# Editing a minibinder against an MmcQ/YjbR family DNA-binding protein

The target was an MmcQ/YjbR family DNA-binding protein.

Target sequence: MDNWREVRETLREFALRLPESYEDHPWGDTVVKVNKKIFLFLGVDEPTEKWSPSVGVKLPESNGHALAVEGVKPSGYGLGRAGWVSIPLMGAGALPETEMLLDWVEESYRAVAPKRLVARLDAPSQNGLDAPSQNGDETARTGGQSL

Starting binder sequence: SESDEELATKEEIEEFYNLIKKLMKKGDPESRDFLKALAMEPGLEEKVKNGKVSRSTIKKIISKLRRLLAENQ

The two are predicted to dock like this:
């Protein structure tokens, strides 16, 4: 099993668990979006030997750290100016740790998503969950501390 | 408004899709970056799919696609 496929699938699964994220396939690339905006480029599903697997993320905070990693480059055509980087998933053993890649996917989501969705990531789930199993009322509309 | 702009022809749209497929197969980093930039263009995918893309827009993109396929890596 090629390690890059396993890493890519891990990133995809993590991204799809983020609030209101969904997958799309513009121009043949697999991407993950929130609010119609891309926050993760995953590449193509069927690469050839000449295709080098890579992912793209927007990193307003970690851009400099990411660019210091061997093989990571600013995305072209103006996207790098906006903080996007291209991260190779395959090469001479220079793959960043998956935990770091997951942190960067979340940073990209936070940079792209509406603030209300970002706030859901910051909300603590301290006593488990408010399962809607009772369905009594949906008073969770309050702007208070209903977290 | 876009009322006076000519819409792309079926032949231009077919060429666009064929060139996209070729660029995807080529797969080098610059080609992948261009496809990413293209995916970021607001509304472009819907306009092409529905035949509502302007001729000037699609011809500019076709020209870039041809250049990437012919001259570079």
């Amino acid at each position: 099993m090629d390690n890059w496929r396993e890493v890519r699938e891990t990133l995809r699964e993590f991204a799809l668990r983020l609030p209101e994220s969904y997958e799309d396939h513009p121009w043949g690339d697999t991407v993950v979006k929130v609010n119609k905006k891309i926050f993760l480029f995953l590449g193509v599903d069927e690469p050839t030997e000449k295709w080098s697997p890579s992912v793209g993320v927007k990193l307003p905070e970690s851009n400099g750290h990411a660019l210091a990693v061997e093989g990571v480059k600013p995305s072209g055509y103006g996207l790098g100016r906006a903080g996007w980087v291209s991260i190779p998933l395959m090469g001479a053993g220079a793959l960043p740790e998956t935990e770091m890649l997951l942190d960067w996917v979340e940073e990209s989501y936070r940079a792209v998503a509406p603030k209300r969705l970002v706030a859901r990531l910051d909300a603590p789930s301290q006593n488990g969950l408010d399962a809607p199993s009772q369905n009594g009322d949906e008073t969770a509309r309050t702007g208070g501390q209903s977290l | 408004s876009e009322s006076d702009e000519e819409l792309a022809t079926k032949e231009e749209i077919e060429e666009f899709y064929n060139l996209i497929k070729k660029l995807m197969k080529k797969g080098d980093p610059e080609s992948r970056d261009f496809l990413k930039a293209l995916a970021m263009e607001p509304g472009l995918e819907e306009k092409v799919k529905n035949g509502k893309v302007s001729r000037s827009t699609i011809k500019k993109i076709i020209s870039k696609l041809r250049r990437l396929l012919a001259e570079n890596q």

All structures and binding effects described here were computed, and none was measured.

## R32K

Arg32, in the binder's second helix, formed a salt bridge with the target's Asp29 and lay against its Trp51. With lysine there, the variant scored level with the starting design, which remained the incumbent, or best design so far. Lys32 kept the Trp51 contact but lost the salt bridge, suggesting that this charge pair was dispensable.

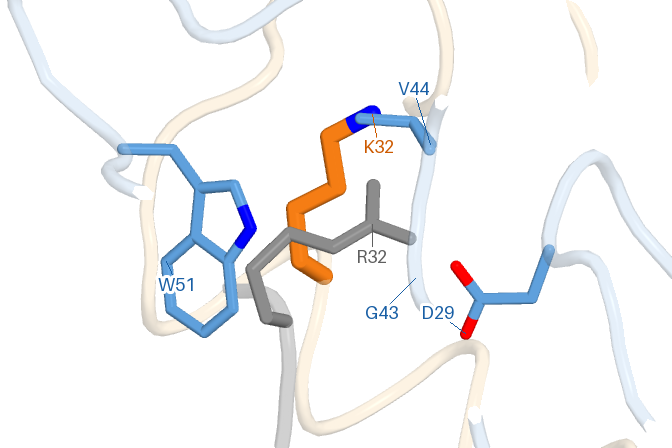
R32K beside target Asp29, Gly43, Val44 and Trp51, with the old side chain gray, the new one orange and target residues blue. Each close-up shows one of several predicted models, with close polar atoms joined by dashes; the description keeps to bonds found in a majority of the models.

## L35I

Leu35, also in helix 2, only grazed the target's Trp27. The isoleucine variant was predicted to bind more tightly and became the incumbent. Ile35 rested against Trp27, although the binder's Ala37 lost contact with target Tyr77. Isoleucine branches closer to the backbone than leucine does, which may have placed its nonpolar surface nearer the indole ring.

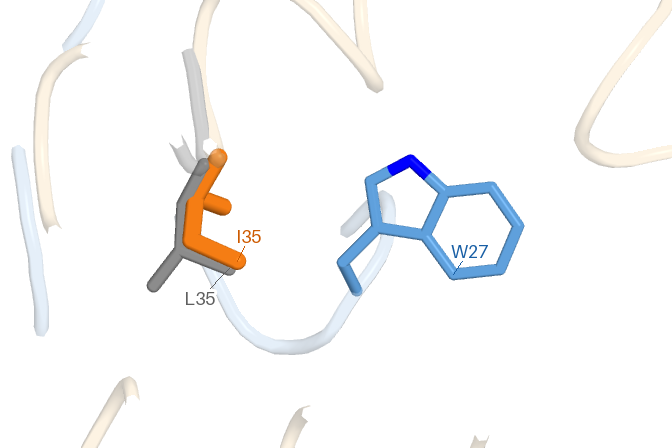
L35I beside target Trp27.

## M40L and E45R

Met40 of helix 2 sat against a hydrophobic patch formed by the target's Ile38, Phe41, Leu79 and Trp84. Glu45 of helix 3 touched target Pro26 and Trp27, close to the similarly charged Asp24. Together, the edits were expected to help, and both were carried forward.

Leu40 covered the same patch. Arg45 kept the Pro26 and Trp27 contacts and formed a salt bridge with Asp24, though it lay near the target's positive Lys33. Turning repulsion into attraction was a plausible source of the gain, but neither edit was tested alone.

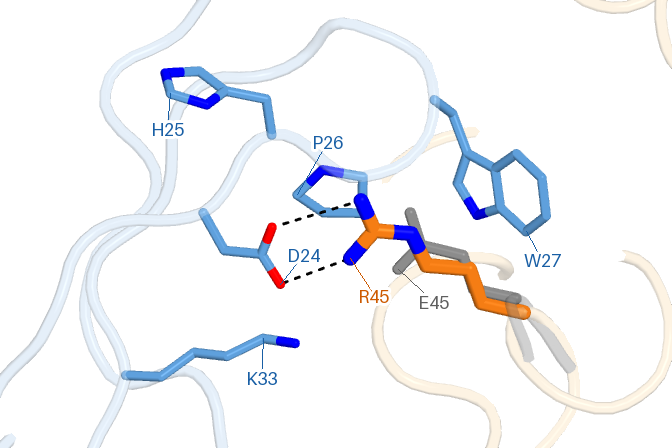
E45R among target Asp24, His25, Pro26, Trp27 and Lys33.

## M24Q and L68F

Met24 of helix 1 contacted the target's Gly28, while Leu68 of helix 4 brushed its Tyr77. This variant scored below the incumbent and was dropped. Gln24 hydrogen-bonded to the backbone of target Trp27, and Phe68 settled against Tyr77. These new contacts did not explain the decline, though burying a polar amide in place of methionine can cost more than one hydrogen bond repays.

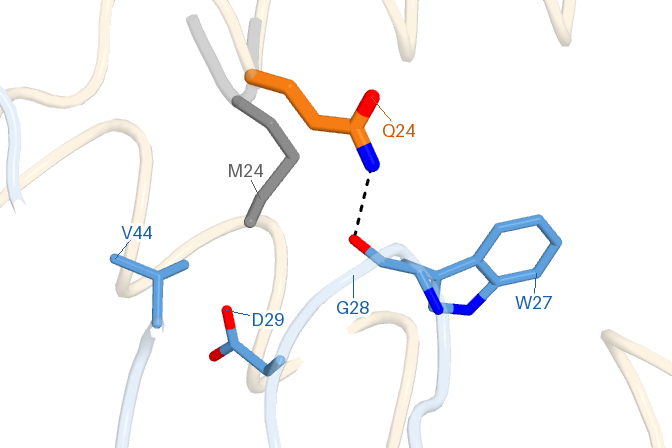
M24Q near target Trp27, Gly28, Asp29 and Val44.

## R32N and F34N

Two helix 2 residues became asparagine: Arg32, which engaged target Asp29 and Trp51, and Phe34, which leaned on target Tyr77. Binding was predicted to be much weaker, so the incumbent stood.

Asn32 made no lasting target contact, while Asn34 still touched Tyr77. Gains elsewhere, including hydrogen bonds to target Ser86 and Trp27, did not compensate. Asparagine is short, polar and poorly suited to helices, so the pair may have both reduced packing and loosened helix 2.

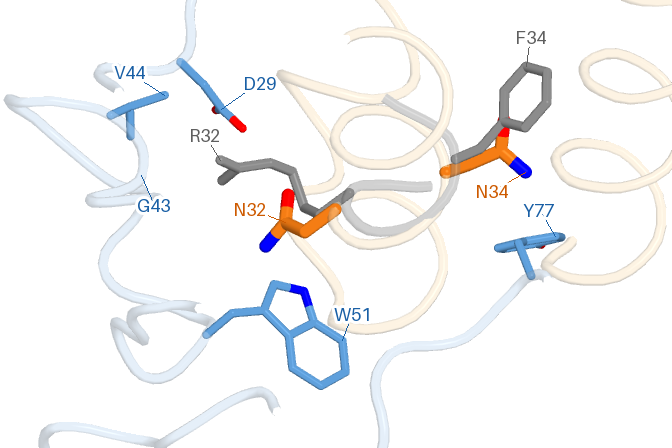
R32N and F34N with target Asp29, Gly43, Val44, Trp51 and Tyr77.

## L40W and K64W

Leu40 covered the target's hydrophobic patch, and Lys64 of helix 4 lay along target Tyr77. Placing tryptophan at both was expected to hurt badly, and neither edit was kept.

Trp40 reached Leu79 and Trp84 but no longer Ile38 or Phe41, while Trp64 stayed against Tyr77. The binder's Ala37 regained Tyr77, but its Asp33 lost target Ser75 and Gly76. An oversized ring at position 40 may have displaced helix 2, although Trp64 could also have contributed.

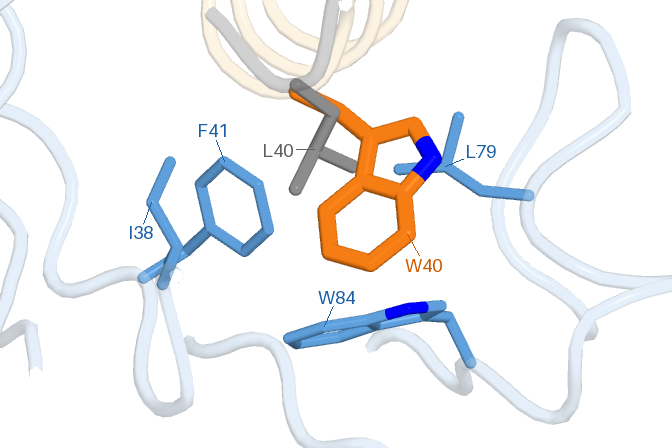
L40W at target Ile38, Phe41, Leu79 and Trp84.

## I61H and Q73N

Neither Ile61 in helix 4 nor Gln73 at the binder's C-terminus had a persistent target contact. The variant scored above the incumbent and replaced it, carrying both edits forward.

His61 still made no consistent contact, but the backbone of Asn73 hydrogen-bonded to the target's Lys50. Elsewhere, the binder's Tyr17 met target Trp27, and the backbone of its Leu38 hydrogen-bonded to that residue. A subtle change in seating may have helped, but the contacts did not show which edit was responsible.

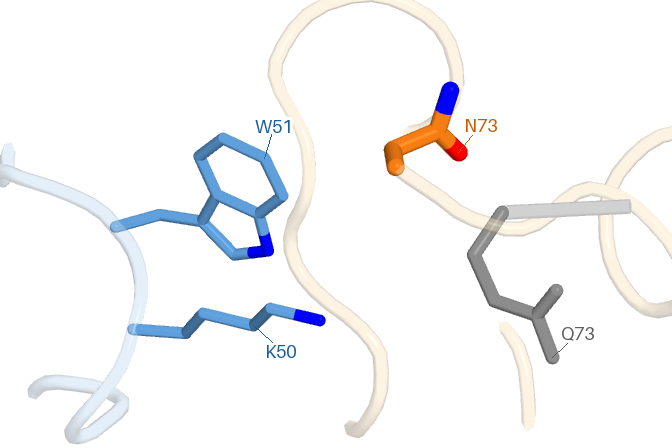
Q73N near target Lys50 and Trp51.

## Y17F and L68R

Tyr17 of helix 1 rested on the target's Trp27, and Leu68 had only a glancing contact with its Tyr77. The pair was predicted to weaken binding and was set aside. Phe17 preserved the Trp27 contact. Arg68 hydrogen-bonded to Tyr77, while the binder's Glu30 lost its own bond to that residue. Arginine may simply have traded one interaction for another, and the cost of removing Tyr17's hydroxyl was not isolated.

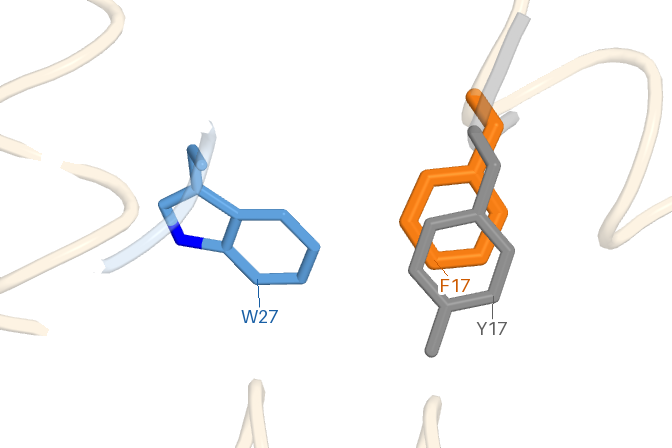
Y17F beside target Trp27.

## K64V

In the incumbent, Lys64 now only skimmed the target's Tyr77. Valine was expected neither to help nor to hurt, and it was not adopted. Val64 was just as peripheral, which suggested that this position needed neither length nor positive charge.

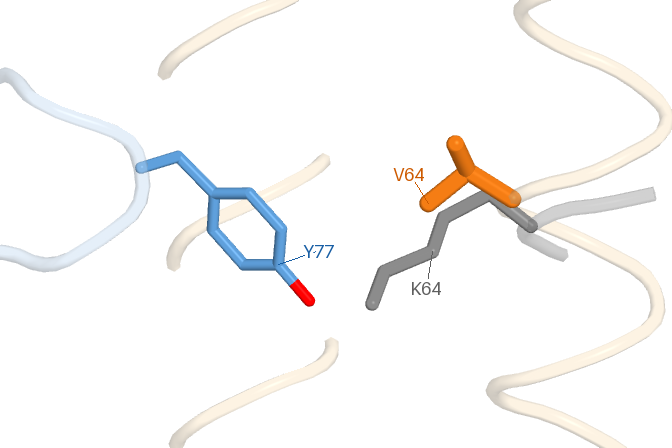
K64V near target Tyr77.

## L68I and N73H

Leu68 lightly touched the target's Tyr77, and Asn73 made its backbone hydrogen bond to target Lys50. The variant scored about the same as the incumbent, which stayed. Ile68 made fuller contact with Tyr77, while His73 lost the Lys50 bond. Either the effects cancelled or neither contact mattered much.

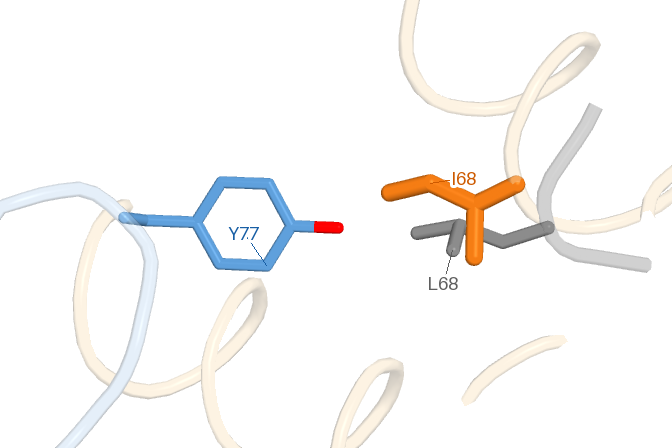
L68I beside target Tyr77.

## K26R and R32L

Lys26 of helix 1 grazed the target's Thr48 and Trp51, and Arg32 now hydrogen-bonded to the backbone of target Ser52. These edits were expected to hurt and were discarded.

Arg26 formed a backbone-to-backbone hydrogen bond with target Lys50, and the backbone of binder Lys25 bonded to Thr48. Leu32 hardly reached Trp51, and binder Leu38 lost its bond to target Trp27. Leucine's side chain cannot donate a hydrogen bond, so losing the Ser52 link was one possible cause.

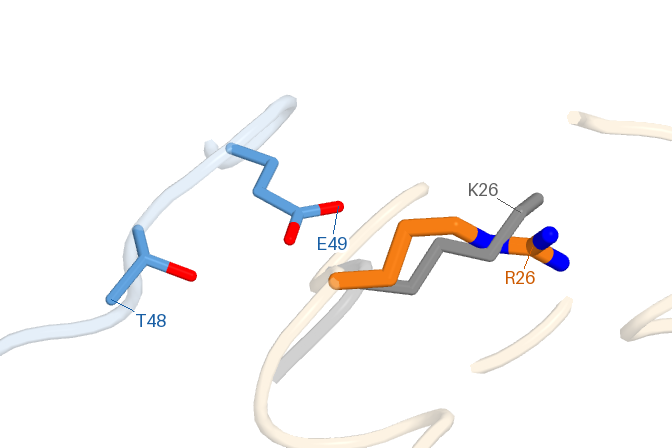
K26R near target Thr48 and Glu49.

## G27F and L38K

Gly27, in the loop between helices 1 and 2, lay at the edge of target Thr48 and Trp51. Leu38 of helix 2 held target Trp27 through both packing and a backbone hydrogen bond. The variant scored far below the incumbent and was rejected.

It could not be placed reliably on the target, so its contacts were unknown. Phenylalanine might have strained a turn that needed glycine's flexibility, or lysine might have put a charge into the nonpolar surroundings of Trp27.

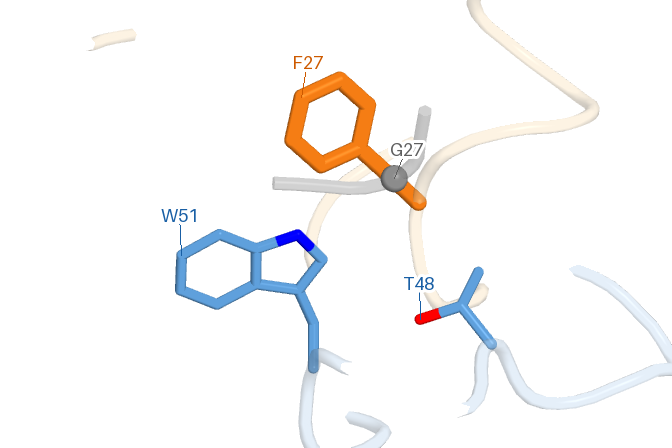
G27F near target Thr48 and Trp51, with the variant laid onto the earlier design's pose.

## D33H

Asp33 of helix 2 nestled against the target's Ser75, Gly76 and Tyr77 and hydrogen-bonded to the Gly76 backbone. With histidine alone substituted, the design was predicted to bind far more weakly, and the incumbent was retained.

His33 kept only the Tyr77 contact, and the binder's Lys36 lost its hydrogen bond to target Ser86. New contacts from binder Ala37 to Tyr77 and Ala39 to Phe41 did not offset this. A compact carboxylate probably fitted this target loop in a way the bulkier ring could not.

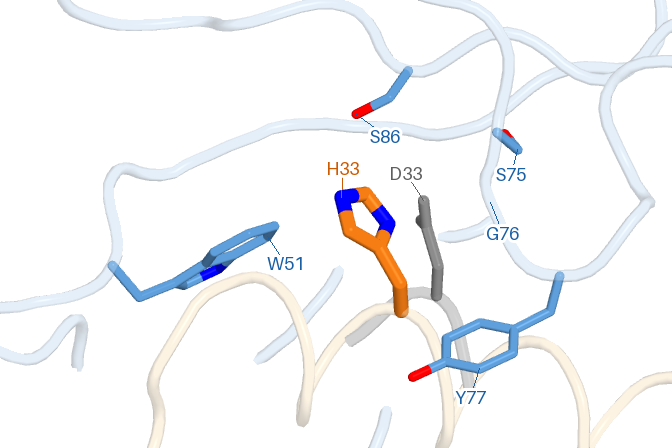
D33H among target Trp51, Ser75, Gly76, Tyr77 and Ser86.

## P29I

Pro29, at the start of helix 2, lay against the target's Trp51. Isoleucine scored below the incumbent and was not kept. Despite being hydrophobic, Ile29 made no stable target contact. Proline sits well against aromatic rings and suits the first turn of a helix, so it may have supplied both the contact and the backbone shape supporting it.

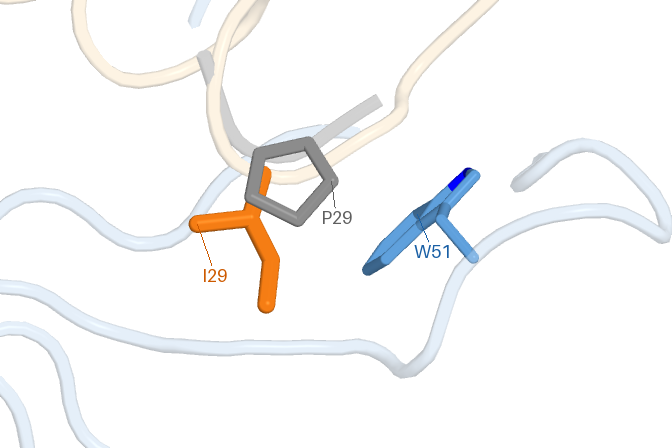
P29I near target Trp51.

## D28E and L40I

Asp28, in the loop before helix 2, touched the target's Trp51, while Leu40 spanned the hydrophobic patch. The variant was predicted to bind more weakly, leaving the incumbent in place.

Glu28 traded Trp51 for a salt bridge with target Lys50. Ile40 retained Phe41, Leu79 and Trp84 but missed Ile38, and binder Glu30 lost its hold on target Tyr77. The added charge pair apparently could not repay these losses, though the blame could not be divided between the edits.

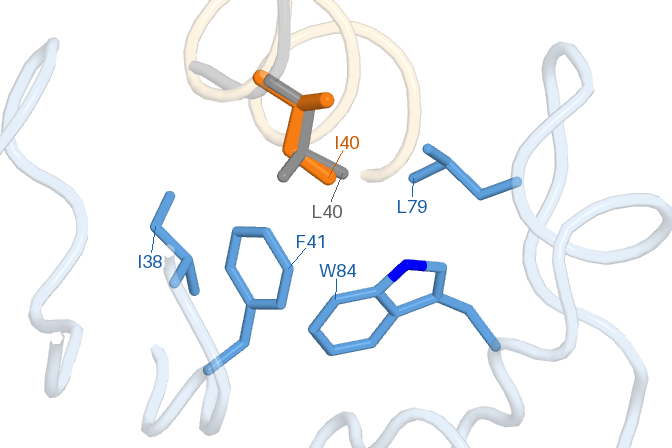
L40I at target Ile38, Phe41, Leu79 and Trp84.

## D33Q and F34W

Asp33 gripped the target loop from Ser75 to Tyr77, and neighboring Phe34 also met Tyr77. Enlarging both was expected to hurt, and the variant was dropped.

Gln33 preserved the Gly76 backbone bond and the Tyr77 contact but lost the close fit against Ser75 and Gly76. Trp34 still touched Tyr77. Binder Tyr17 lost target Trp27, and binder Lys36 again lost its bond to Ser86. As with histidine, a larger residue at position 33 may have disturbed the local fit, although Trp34's share was unknown.

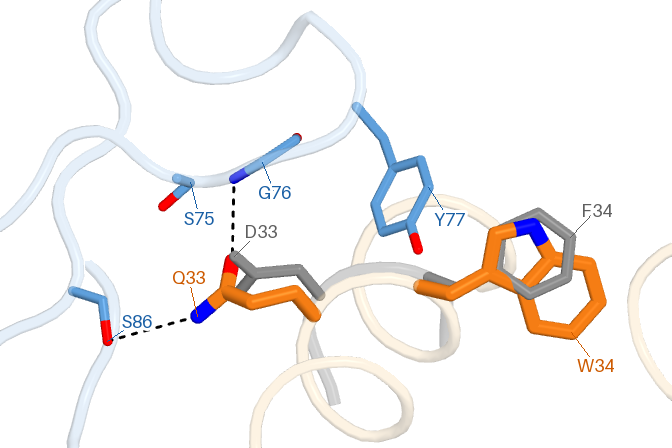
D33Q and F34W with target Ser75, Gly76, Tyr77 and Ser86.

## K64E

This edit reversed the charge of Lys64, on the fringe of the target's Tyr77. Predicted binding was essentially unchanged, so lysine stayed. Glu64 lay against Tyr77 and hydrogen-bonded to it, and binder Ala37 also touched the ring, but binder Glu30 lost its bond there. One glutamate seemed to have replaced another as Tyr77's partner, for no net gain.

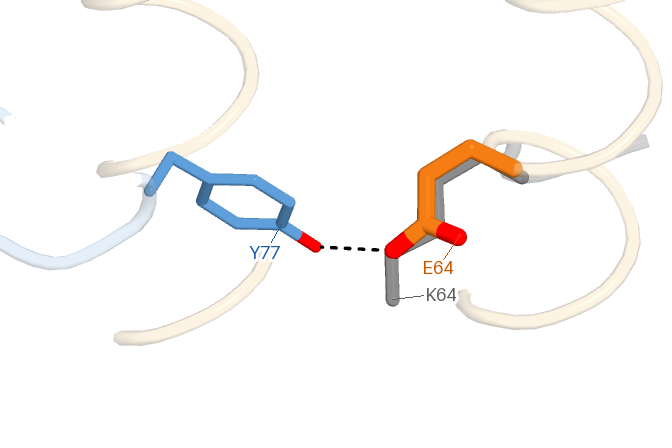
K64E beside target Tyr77.

## R32L and I35E

Arg32 bonded to the backbone of target Ser52, while Ile35 now made only light contact with target Trp27 and Asp29. The variant scored far below the incumbent, and both edits were discarded.

Leu32 rested on target Trp51 without the Ser52 bond. Glu35 touched and hydrogen-bonded to Trp27 but sat near the negative Asp29, and binder Leu38 lost its Trp27 bond. The drop exceeded that of the earlier R32L pairing, hinting that partly burying a carboxylate beside another was costly.

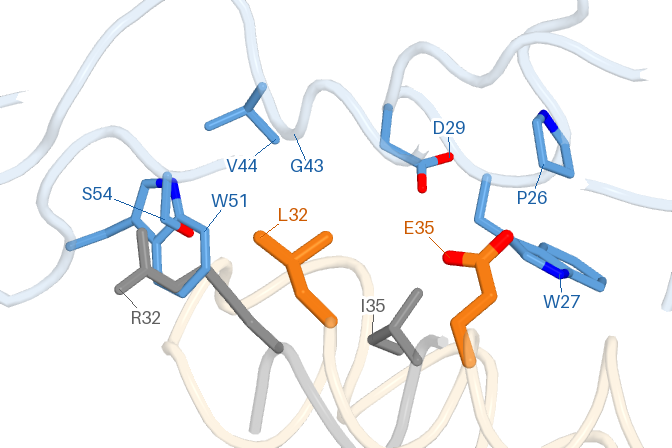
R32L and I35E among target Pro26, Trp27, Asp29, Gly43, Val44, Trp51 and Ser54.

## F34S

Phe34 presented its aromatic ring to the target's Tyr77. Serine was predicted to weaken binding and was not adopted.

Ser34 still touched Tyr77, but binder Glu30 and Asp33 no longer lay against it, and Glu30's hydrogen bond moved to the tyrosine's backbone. Binder Lys36 gained target Leu79, while binder Lys26 approached the similarly charged target Lys50. Phenylalanine probably helped organize the contacts around Tyr77. The asparagine and tryptophan variants were consistent with this, though each included another edit.

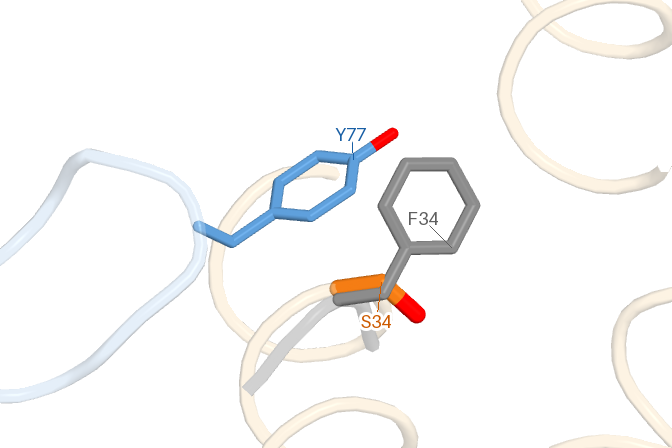
F34S beside target Tyr77.

## The best design

The best design was the incumbent established by I61H and Q73N, which also carried L35I, M40L and E45R. It was predicted to bind far more tightly than the starting design, and its interface was modelled with confidence.

Final binder sequence: SESDEELATKEEIEEFYNLIKKLMKKGDPESRDFIKALALEPGLREKVKNGKVSRSTIKKHISKLRRLLAENN

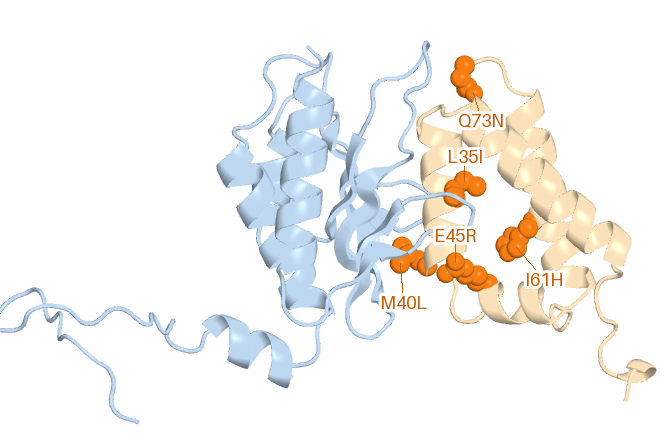
The whole final complex, with the target pale blue, the binder pale orange and side chains that differ from the start shown as orange spheres.

## What this target wants from a binder

The predictions favored a largely nonpolar enclosure for target Trp27, supplied by binder Phe16, Tyr17, Ile20, Leu38, Leu44 and Val48, with isoleucine preferred to leucine at position 35. At the target's Ile38, Phe41, Leu79 and Trp84 patch, they favored a medium-sized hydrophobic residue such as Leu40. Arg45 complemented target Asp24, although its benefit was seen only together with Leu40.

Around target Ser75 to Tyr77, the models preferred compact Asp33 and aromatic Phe34, with Glu30 bonding to Tyr77 and Lys36 to nearby Ser86. At target Trp51 they favored Pro29, alongside a long basic residue at position 32. Binder position 64 accepted valine or glutamate as readily as lysine.

The clearest things to avoid were histidine at position 33, serine at 34 and isoleucine at 29. Paired edits also cautioned against tryptophan or isoleucine at 40 and charges at 35 or 38. New hydrogen bonds and salt bridges often brought no predicted gain when established contacts were lost, so the predictions favored preserving the fit around target Trp27, Trp51, Tyr77 and the hydrophobic patch.